Substitutions in a minibinder directed at a STAS domain-containing protein from Actinoplanes

Target sequence: MTVPYLPLPAAENEAINVPPPSVTSSGTTALIEIGVRGRWSYELGADVSAGIRQQLVQRPSAMIIDLCELLDAEGTSLALWLATRRACTAIRPPIALALCLPARTMLDRRLRRIDPTRLPRFTTMCEARAAMTKRRKSADLTVRR

Starting binder sequence: RRRRRRRRRKKKKMKEKLKKEYIWAMAFFYDFFSNTGNSFSNLEFFFRDFMRDFNALMETVRQ

The two are predicted to dock like this:
Amino acid sequence: MTVPYLPLPAAENEAINVPPPSVTSSGTTALIEIGVRGRWSYELGADVSAGIRQQLVQRPSAMIIDLCELLDAEGTSLALWLATRRACTAIRPPIALALCLPARTMLDRRLRRIDPTRLPRFTTMCEARAAMTKRRKSADLTVRR
Amino acid sequence: RRRRRRRRRKKKKMKEKLKKEYIWAMAFFYDFFSNTGNSFSNLEFFFRDFMRDFNALMETVRQ
């Protein structure tokens, strides 16, 4: 009897270029993916940090943070990504970390200046997933080299 | 001309913003390491490397 609720069509919503702030996580302990969306702010930063902590407690083998939908014009989120990298390298066993973010952003430029080769960066999640899976196996073979 | 003065003041505000973000991140991960049973030496290495990153970051936003 009840007609199913249909949400209003997204056609009225022109916010596709400025997504609502959110943090999501998915995957398994072999590879966790954390998605960050929206305009960087104190509130979003707190949510992201809490999500990272929840995943680090699970001791995943690898983690990708997807920043492709993050709006961070000033690149100020950099501090959190560097701190996360240091935490991942300090945890035992170490957690492999990669970022997915657009090229030519302020954040990308800041990361290249500080850590040009140490933190893997990709422009698509497809590339990031492929690399993290293969890199994990390759690292096992080359750990003594 | 006006862009130069705004650029200098903007950089100073950016440096302070990044400093606050980094201090907050330090406190956040200090709490994490204190509660997860990691060794004391791992915590010391984390803070040493964290401070090194902080100094490098301040250099990138300075002039």

The site on the target, an Actinoplanes STAS domain-containing protein, was largely helical. Small and nonpolar target residues, including Leu56, Ala79, Ala83, Ala87, Ala90 and Ile91, were accompanied by the charged Arg53, Glu74 and Arg86. The 63-residue binder met this surface with two helices. Each trial was compared with the parent sequence, meaning the best design up to that point. All structures and binding outcomes were computational predictions, not measurements.

Trial 1. The F50I variant was predicted to be impaired in binding. In the parent sequence, Phe50 of helix 2 rested on target Ala83. The smaller isoleucine may have covered this spot less well, but the variant could not be placed reliably on the target, leaving the cause uncertain.

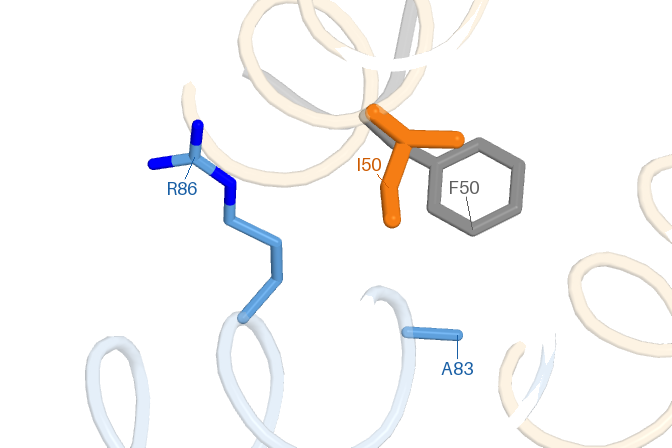
F50I near target Ala83 and Arg86, with the old side chain in gray, the new one in orange and target residues in blue. Throughout, dashed lines are the polar contacts of just the one model drawn; the text follows the consensus of the predictions, so the two can differ.

Trial 2. K17N, L18I and F46Y together brought a large predicted loss in complex formation. Binder Lys17 had formed a salt bridge with target Glu74 and, with Leu18, contacted target Thr76, while binder Phe46 had lain against target Arg86 and Ala87. No dependable binding geometry remained. Losing the charge pair or adding a hydroxyl to a packed ring could have contributed, but the effects were not separated.

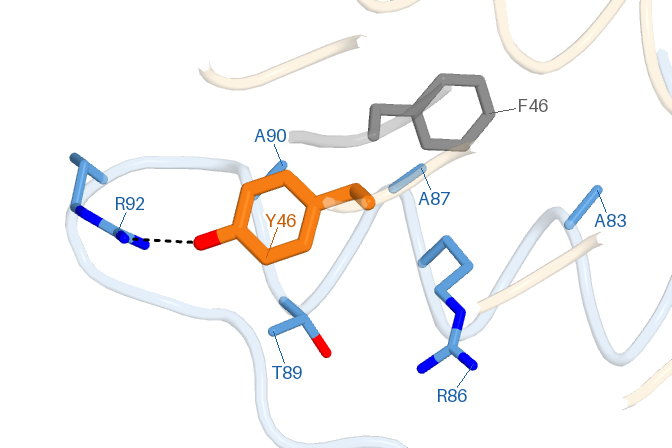
F46Y with target Ala83, Arg86, Ala87 and Ala90.

Trial 3. Given N42L, D53E and V61E in helix 2, binding was expected to be greatly diminished. Binder Asn42 had hydrogen-bonded to the backbone of target Ala90, binder Asp53 had paired with target Arg86, and binder Val61 had grazed target Arg110. A leucine side chain cannot form that hydrogen bond, and glutamate holds its charge farther out than aspartate. The modelled complex was too uncertain to show which change mattered.

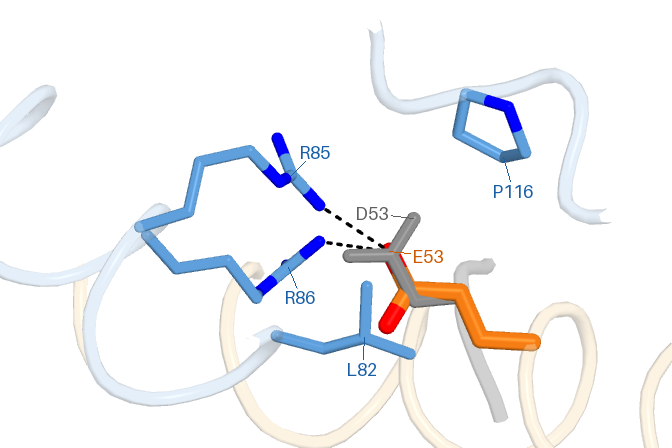
D53E with target Leu82, Arg85 and Arg86.

Trial 4. N35Q left the binder on par with the parent sequence in predicted binding. Asn35 of helix 1 had scarcely reached target Arg53, whereas the longer glutamine hydrogen-bonded to it. Such a bond may gain little when it competes with water. The substitution was not kept.

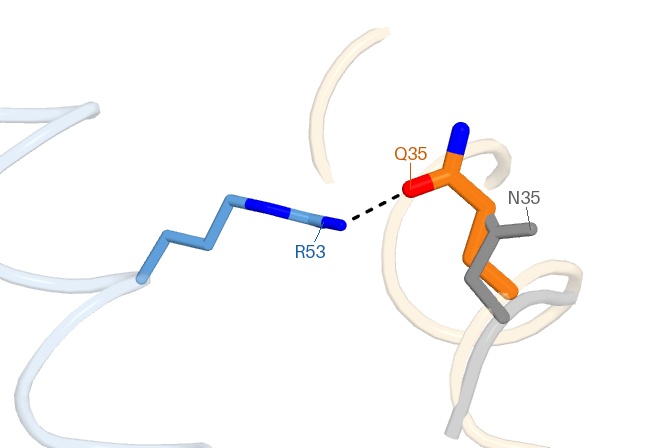
N35Q beside target Arg53.

Trial 5. In modelled binding, the F50L variant was essentially unchanged. Leucine preserved the phenylalanine's contact with target Ala83 and also reached target Leu82, suggesting that an aromatic ring was dispensable here. The starting design remained the parent sequence.

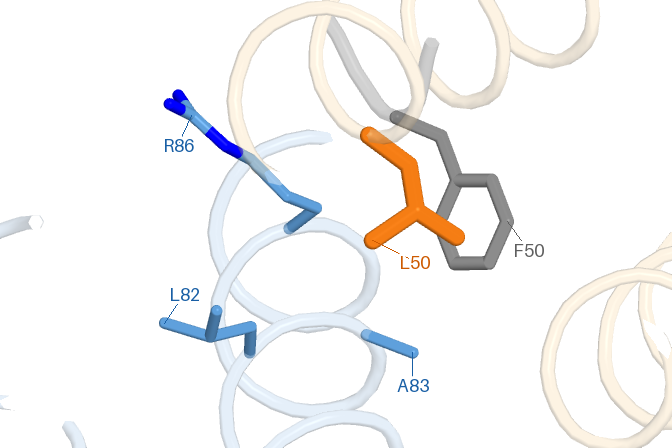
F50L with target Leu82, Ala83 and Arg86.

Trial 6. For D49G, the predicted consequence was a gain in complex formation. Asp49 of helix 2 had packed against target Arg86 and formed a salt bridge with it. Glycine instead hydrogen-bonded to that arginine through its own backbone, and binder Phe45 gained contact with target Ala90. Removing the side chain may have let the helix settle closer. D49G was carried forward.

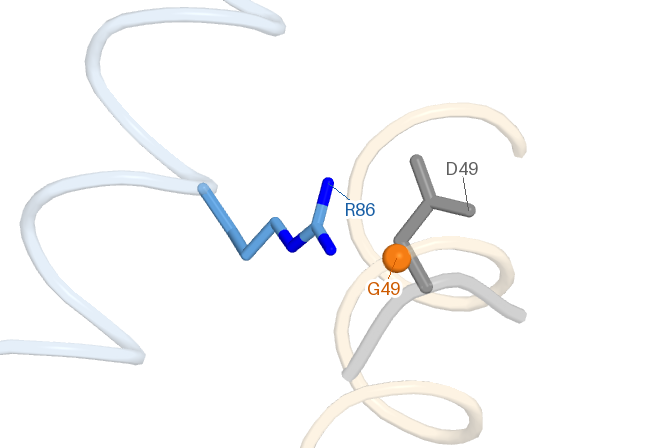
D49G beside target Arg86.

Trial 7. With W24Q, binding was expected to be about the same. Trp24 of helix 1 had spanned target Tyr42, Gly45, Ala46 and Ser49, of which glutamine retained only Tyr42. Binder Glu21 gained a hydrogen bond to target Trp40 and binder Ala25 met target Leu80, while binder Phe46 left target Ala83. These shifts may have cancelled out, and the variant was set aside.

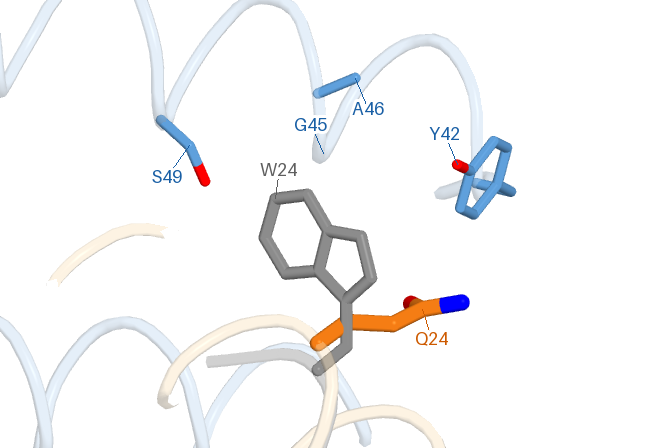
W24Q with target Tyr42, Gly45, Ala46 and Ser49.

Trial 8. A25T gave a binder predicted to be better than the parent sequence. Ala25 of helix 1 had only brushed target Ala79, Leu80 and Ala83, whereas threonine packed against the first two. Its modest extra bulk probably filled spare room over this nonpolar patch. A25T was retained.

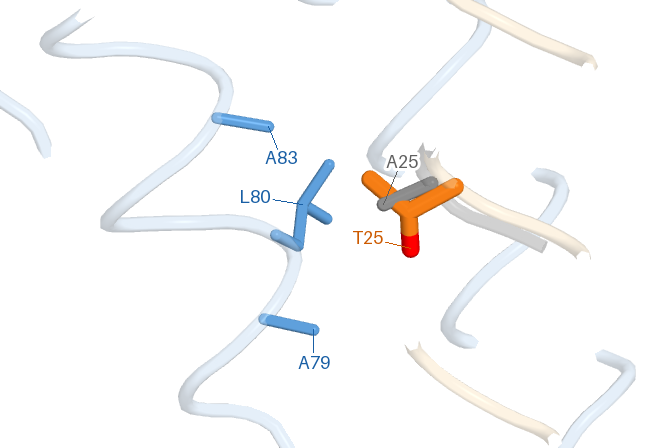
A25T with target Ala79, Leu80 and Ala83.

Trial 9. Computed binding of the Q63K variant was effectively unchanged. Neither glutamine nor lysine at the binder's C terminus held a persistent target contact in this comparison, so the added charge apparently found no partner. Gln63 was kept.

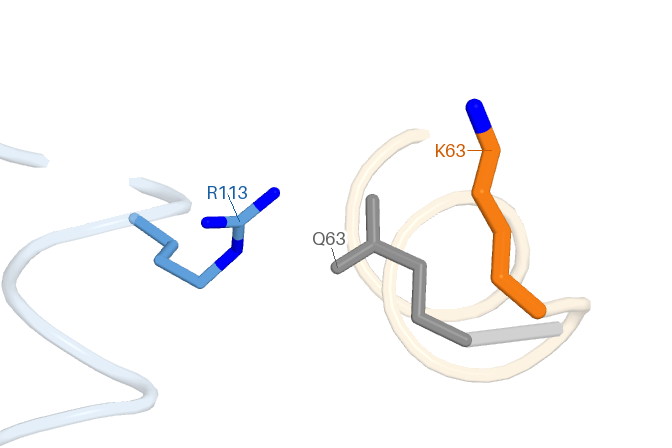
Q63K with target Arg113.

Trial 10. L18H produced a predicted gain in complex formation. Leu18 of helix 1 had simply leaned on target Thr76. Histidine kept that contact and added hydrogen bonds to target Arg110 and the backbone of target Glu74, so a polar ring seemed to suit this loop region. Binder Lys17 and Glu21 gained packing against target Glu74 and Thr76, respectively, and binder Asp53 gained a salt bridge with target Arg85, although binder Thr25 lost target Ala79. L18H entered the parent sequence.

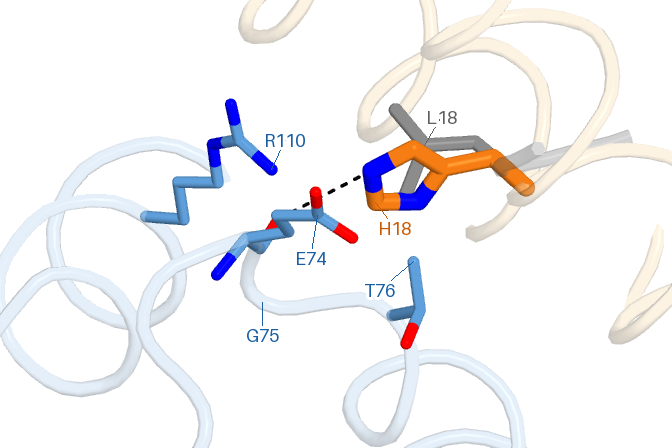
L18H with target Glu74, Gly75, Thr76 and Arg110.

Trial 11. Given M14L, E21T and W24Q in helix 1, binding was expected to improve. Binder Leu14 lay against target Glu74, as methionine had. Binder position 21 exchanged packing on target Thr76 for a hydrogen bond to its backbone, and position 24 traded target Ala46 and Ser49 for a hydrogen bond to the backbone of target Tyr42. Binder Lys20 also reached that tyrosine, while binder His18 lost its hydrogen bonds and binder Lys17 its packing on target Glu74. The new bonds to the target backbone may have helped, but no single substitution could be credited, and W24Q alone had been neutral earlier. All three were carried forward.

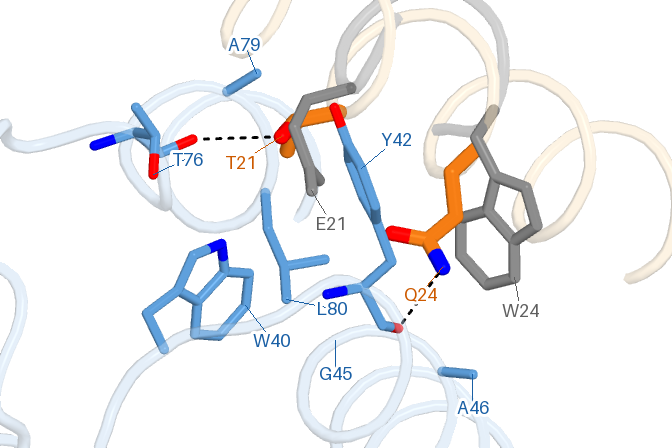
E21T and W24Q with target Trp40, Tyr42, Ala46 and Thr76.

Trial 12. N35S was predicted to bind about as well as the parent sequence. Binder Asn35 now lacked a stable contact, and serine formed a hydrogen bond to target Arg53. Elsewhere, binder Phe45 lost target Thr89 and binder Thr60 lost its hydrogen bond to target Arg110. As with glutamine, engaging the arginine brought no net benefit, and asparagine stayed.

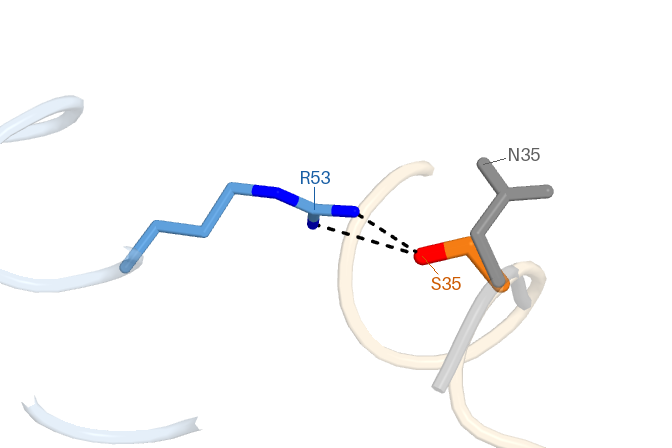
N35S beside target Arg53.

Trial 13. In predicted binding, the D31N variant was essentially unaltered. Asp31 of helix 1 had formed a salt bridge with target Arg53, which the neutral asparagine only skimmed. Target Arg110 lost its hydrogen bond with binder Thr60 but packed against it and bonded to binder His18, while binder Phe45 again lost target Thr89. The salt bridge appeared dispensable, but D31N was not adopted.

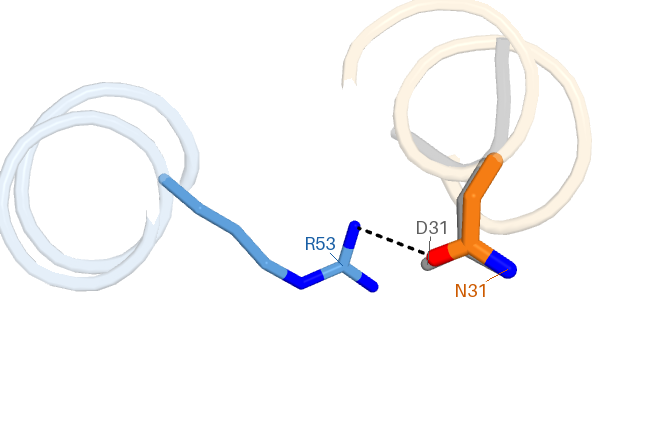
D31N beside target Arg53.

Trial 14. F45A made no appreciable difference to modelled complex formation. Phe45 of helix 2 had covered target Thr89 and Ala90, whereas alanine made no lasting contact. This suggested that the ring contributed little, and that its new contact was unlikely to explain the gain in trial 6. The parent sequence was retained.

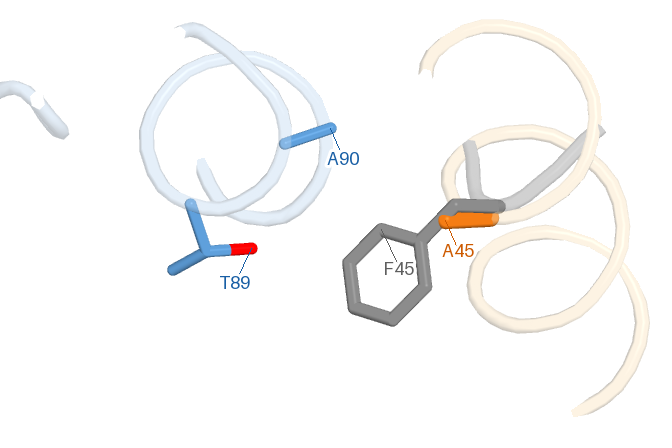
F45A with target Thr89 and Ala90.

Trial 15. With K20V, F28S and F29Y in helix 1, binding was expected to fall sharply. Binder Lys20 had contacted target Tyr42, binder Phe28 had covered target Ser49 and Arg53, and binder Phe29 had sat on target Ala83, Thr84 and Ala87. The variant found no well-defined position on the target. Serine removed a broad packing surface, and tyrosine may have forced a hydroxyl into a mostly nonpolar patch, but none of the three substitutions was tested alone.

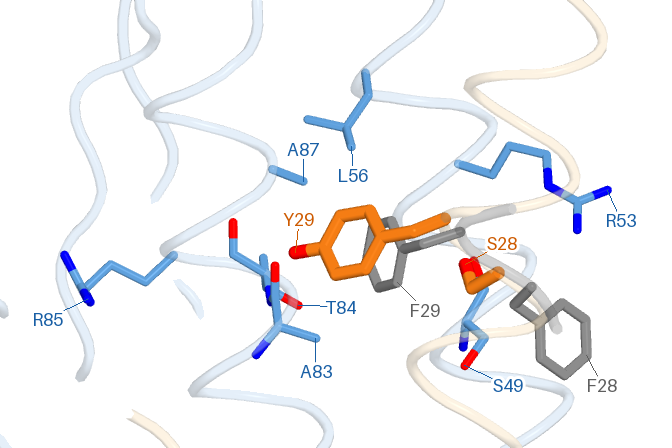
F29Y and F28S, overlaid on the earlier design's pose, with target Ser49, Arg53, Ala83, Thr84 and Ala87.

Trial 16. F50V left predicted binding level with the parent sequence and was not kept. Valine held target Ala83 but gave up the phenylalanine's contact with target Ala79. Binder Thr21 gained packing against target Thr76 and Ser77, while binder Phe33 and Phe45 lost target Ala90, the latter also losing target Thr89. Because valine is small and β-branched, neither property alone explained the isoleucine result in trial 1, which arose in a different parent sequence.

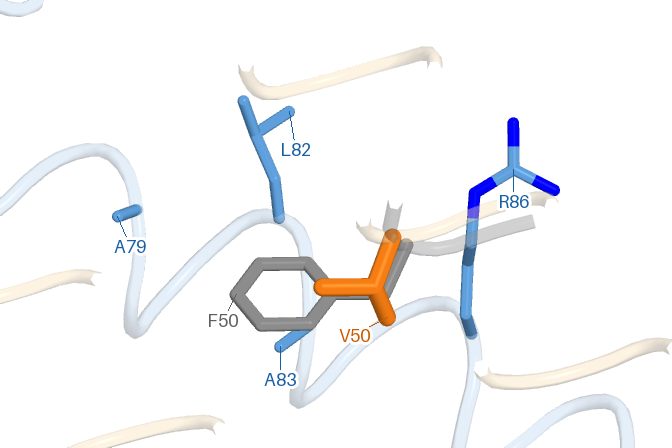
F50V with target Ala79, Leu82, Ala83 and Arg86.

Trial 17. The N38Y, F50V and L57I variant was about unchanged in computed binding. In the binder loop, Asn38 had hardly touched target Arg59, whereas tyrosine rested on target Ile91. Binder Val50 again kept only target Ala83, and binder Ile57 preserved the leucine's contacts with target Leu78, Ala79, Leu82 and Ile114. Shifts elsewhere largely repeated trial 16, suggesting that the added substitutions were tolerated without benefit. None was carried forward.

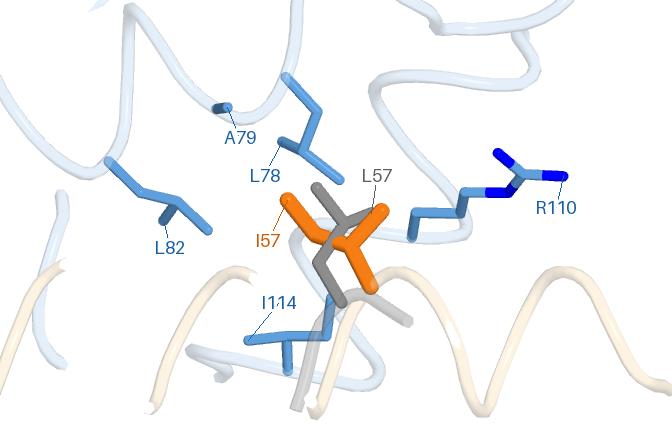
L57I with target Leu78, Ala79, Leu82 and Ile114.

The best design came from trial 11. It carried M14L, L18H, E21T, W24Q, A25T and D49G, had a confidently modelled interface, and was predicted to bind far better than the starting design.

Final binder sequence: RRRRRRRRRKKKKLKEKHKKTYIQTMAFFYDFFSNTGNSFSNLEFFFRGFMRDFNALMETVRQ

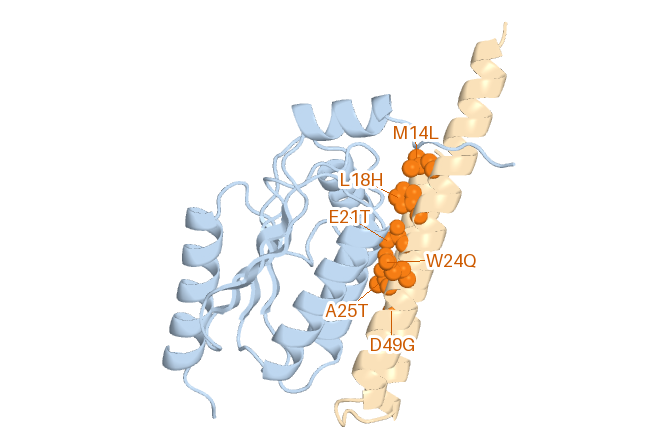
The final complex, with the target in pale blue, the binder in pale orange and side chains that differ from the start as orange spheres.

Overall, the predictions favored a nonpolar core, with binder Phe28, Phe29, Phe32, Phe33 and Phe46 covering the target surface from Ser49 and Leu56 across to Ala83, Ala87 and Ile91. An aliphatic side chain at binder position 57 extended it to target Leu78, Leu82 and Ile114. Single substitutions in the binder favored threonine over alanine at 25, glycine over aspartate at 49 and histidine over leucine at 18. Around the core, the preferred design used polar side chains at binder positions 21 and 24 to bond to the target backbone, and paired binder Lys17 with target Glu74 and binder Asp53 with target Arg85 and Arg86.

Binder positions 31, 35, 45 and 63 were indifferent to the substitutions tried, and position 50 accepted leucine or valine, though not isoleucine in the starting design. The predictions argued most strongly against the combinations that put hydroxyl-bearing residues in place of core phenylalanines or altered the binder's polar contacts at Lys17, Asn42 and Asp53, although the share of each substitution in those losses remained unresolved.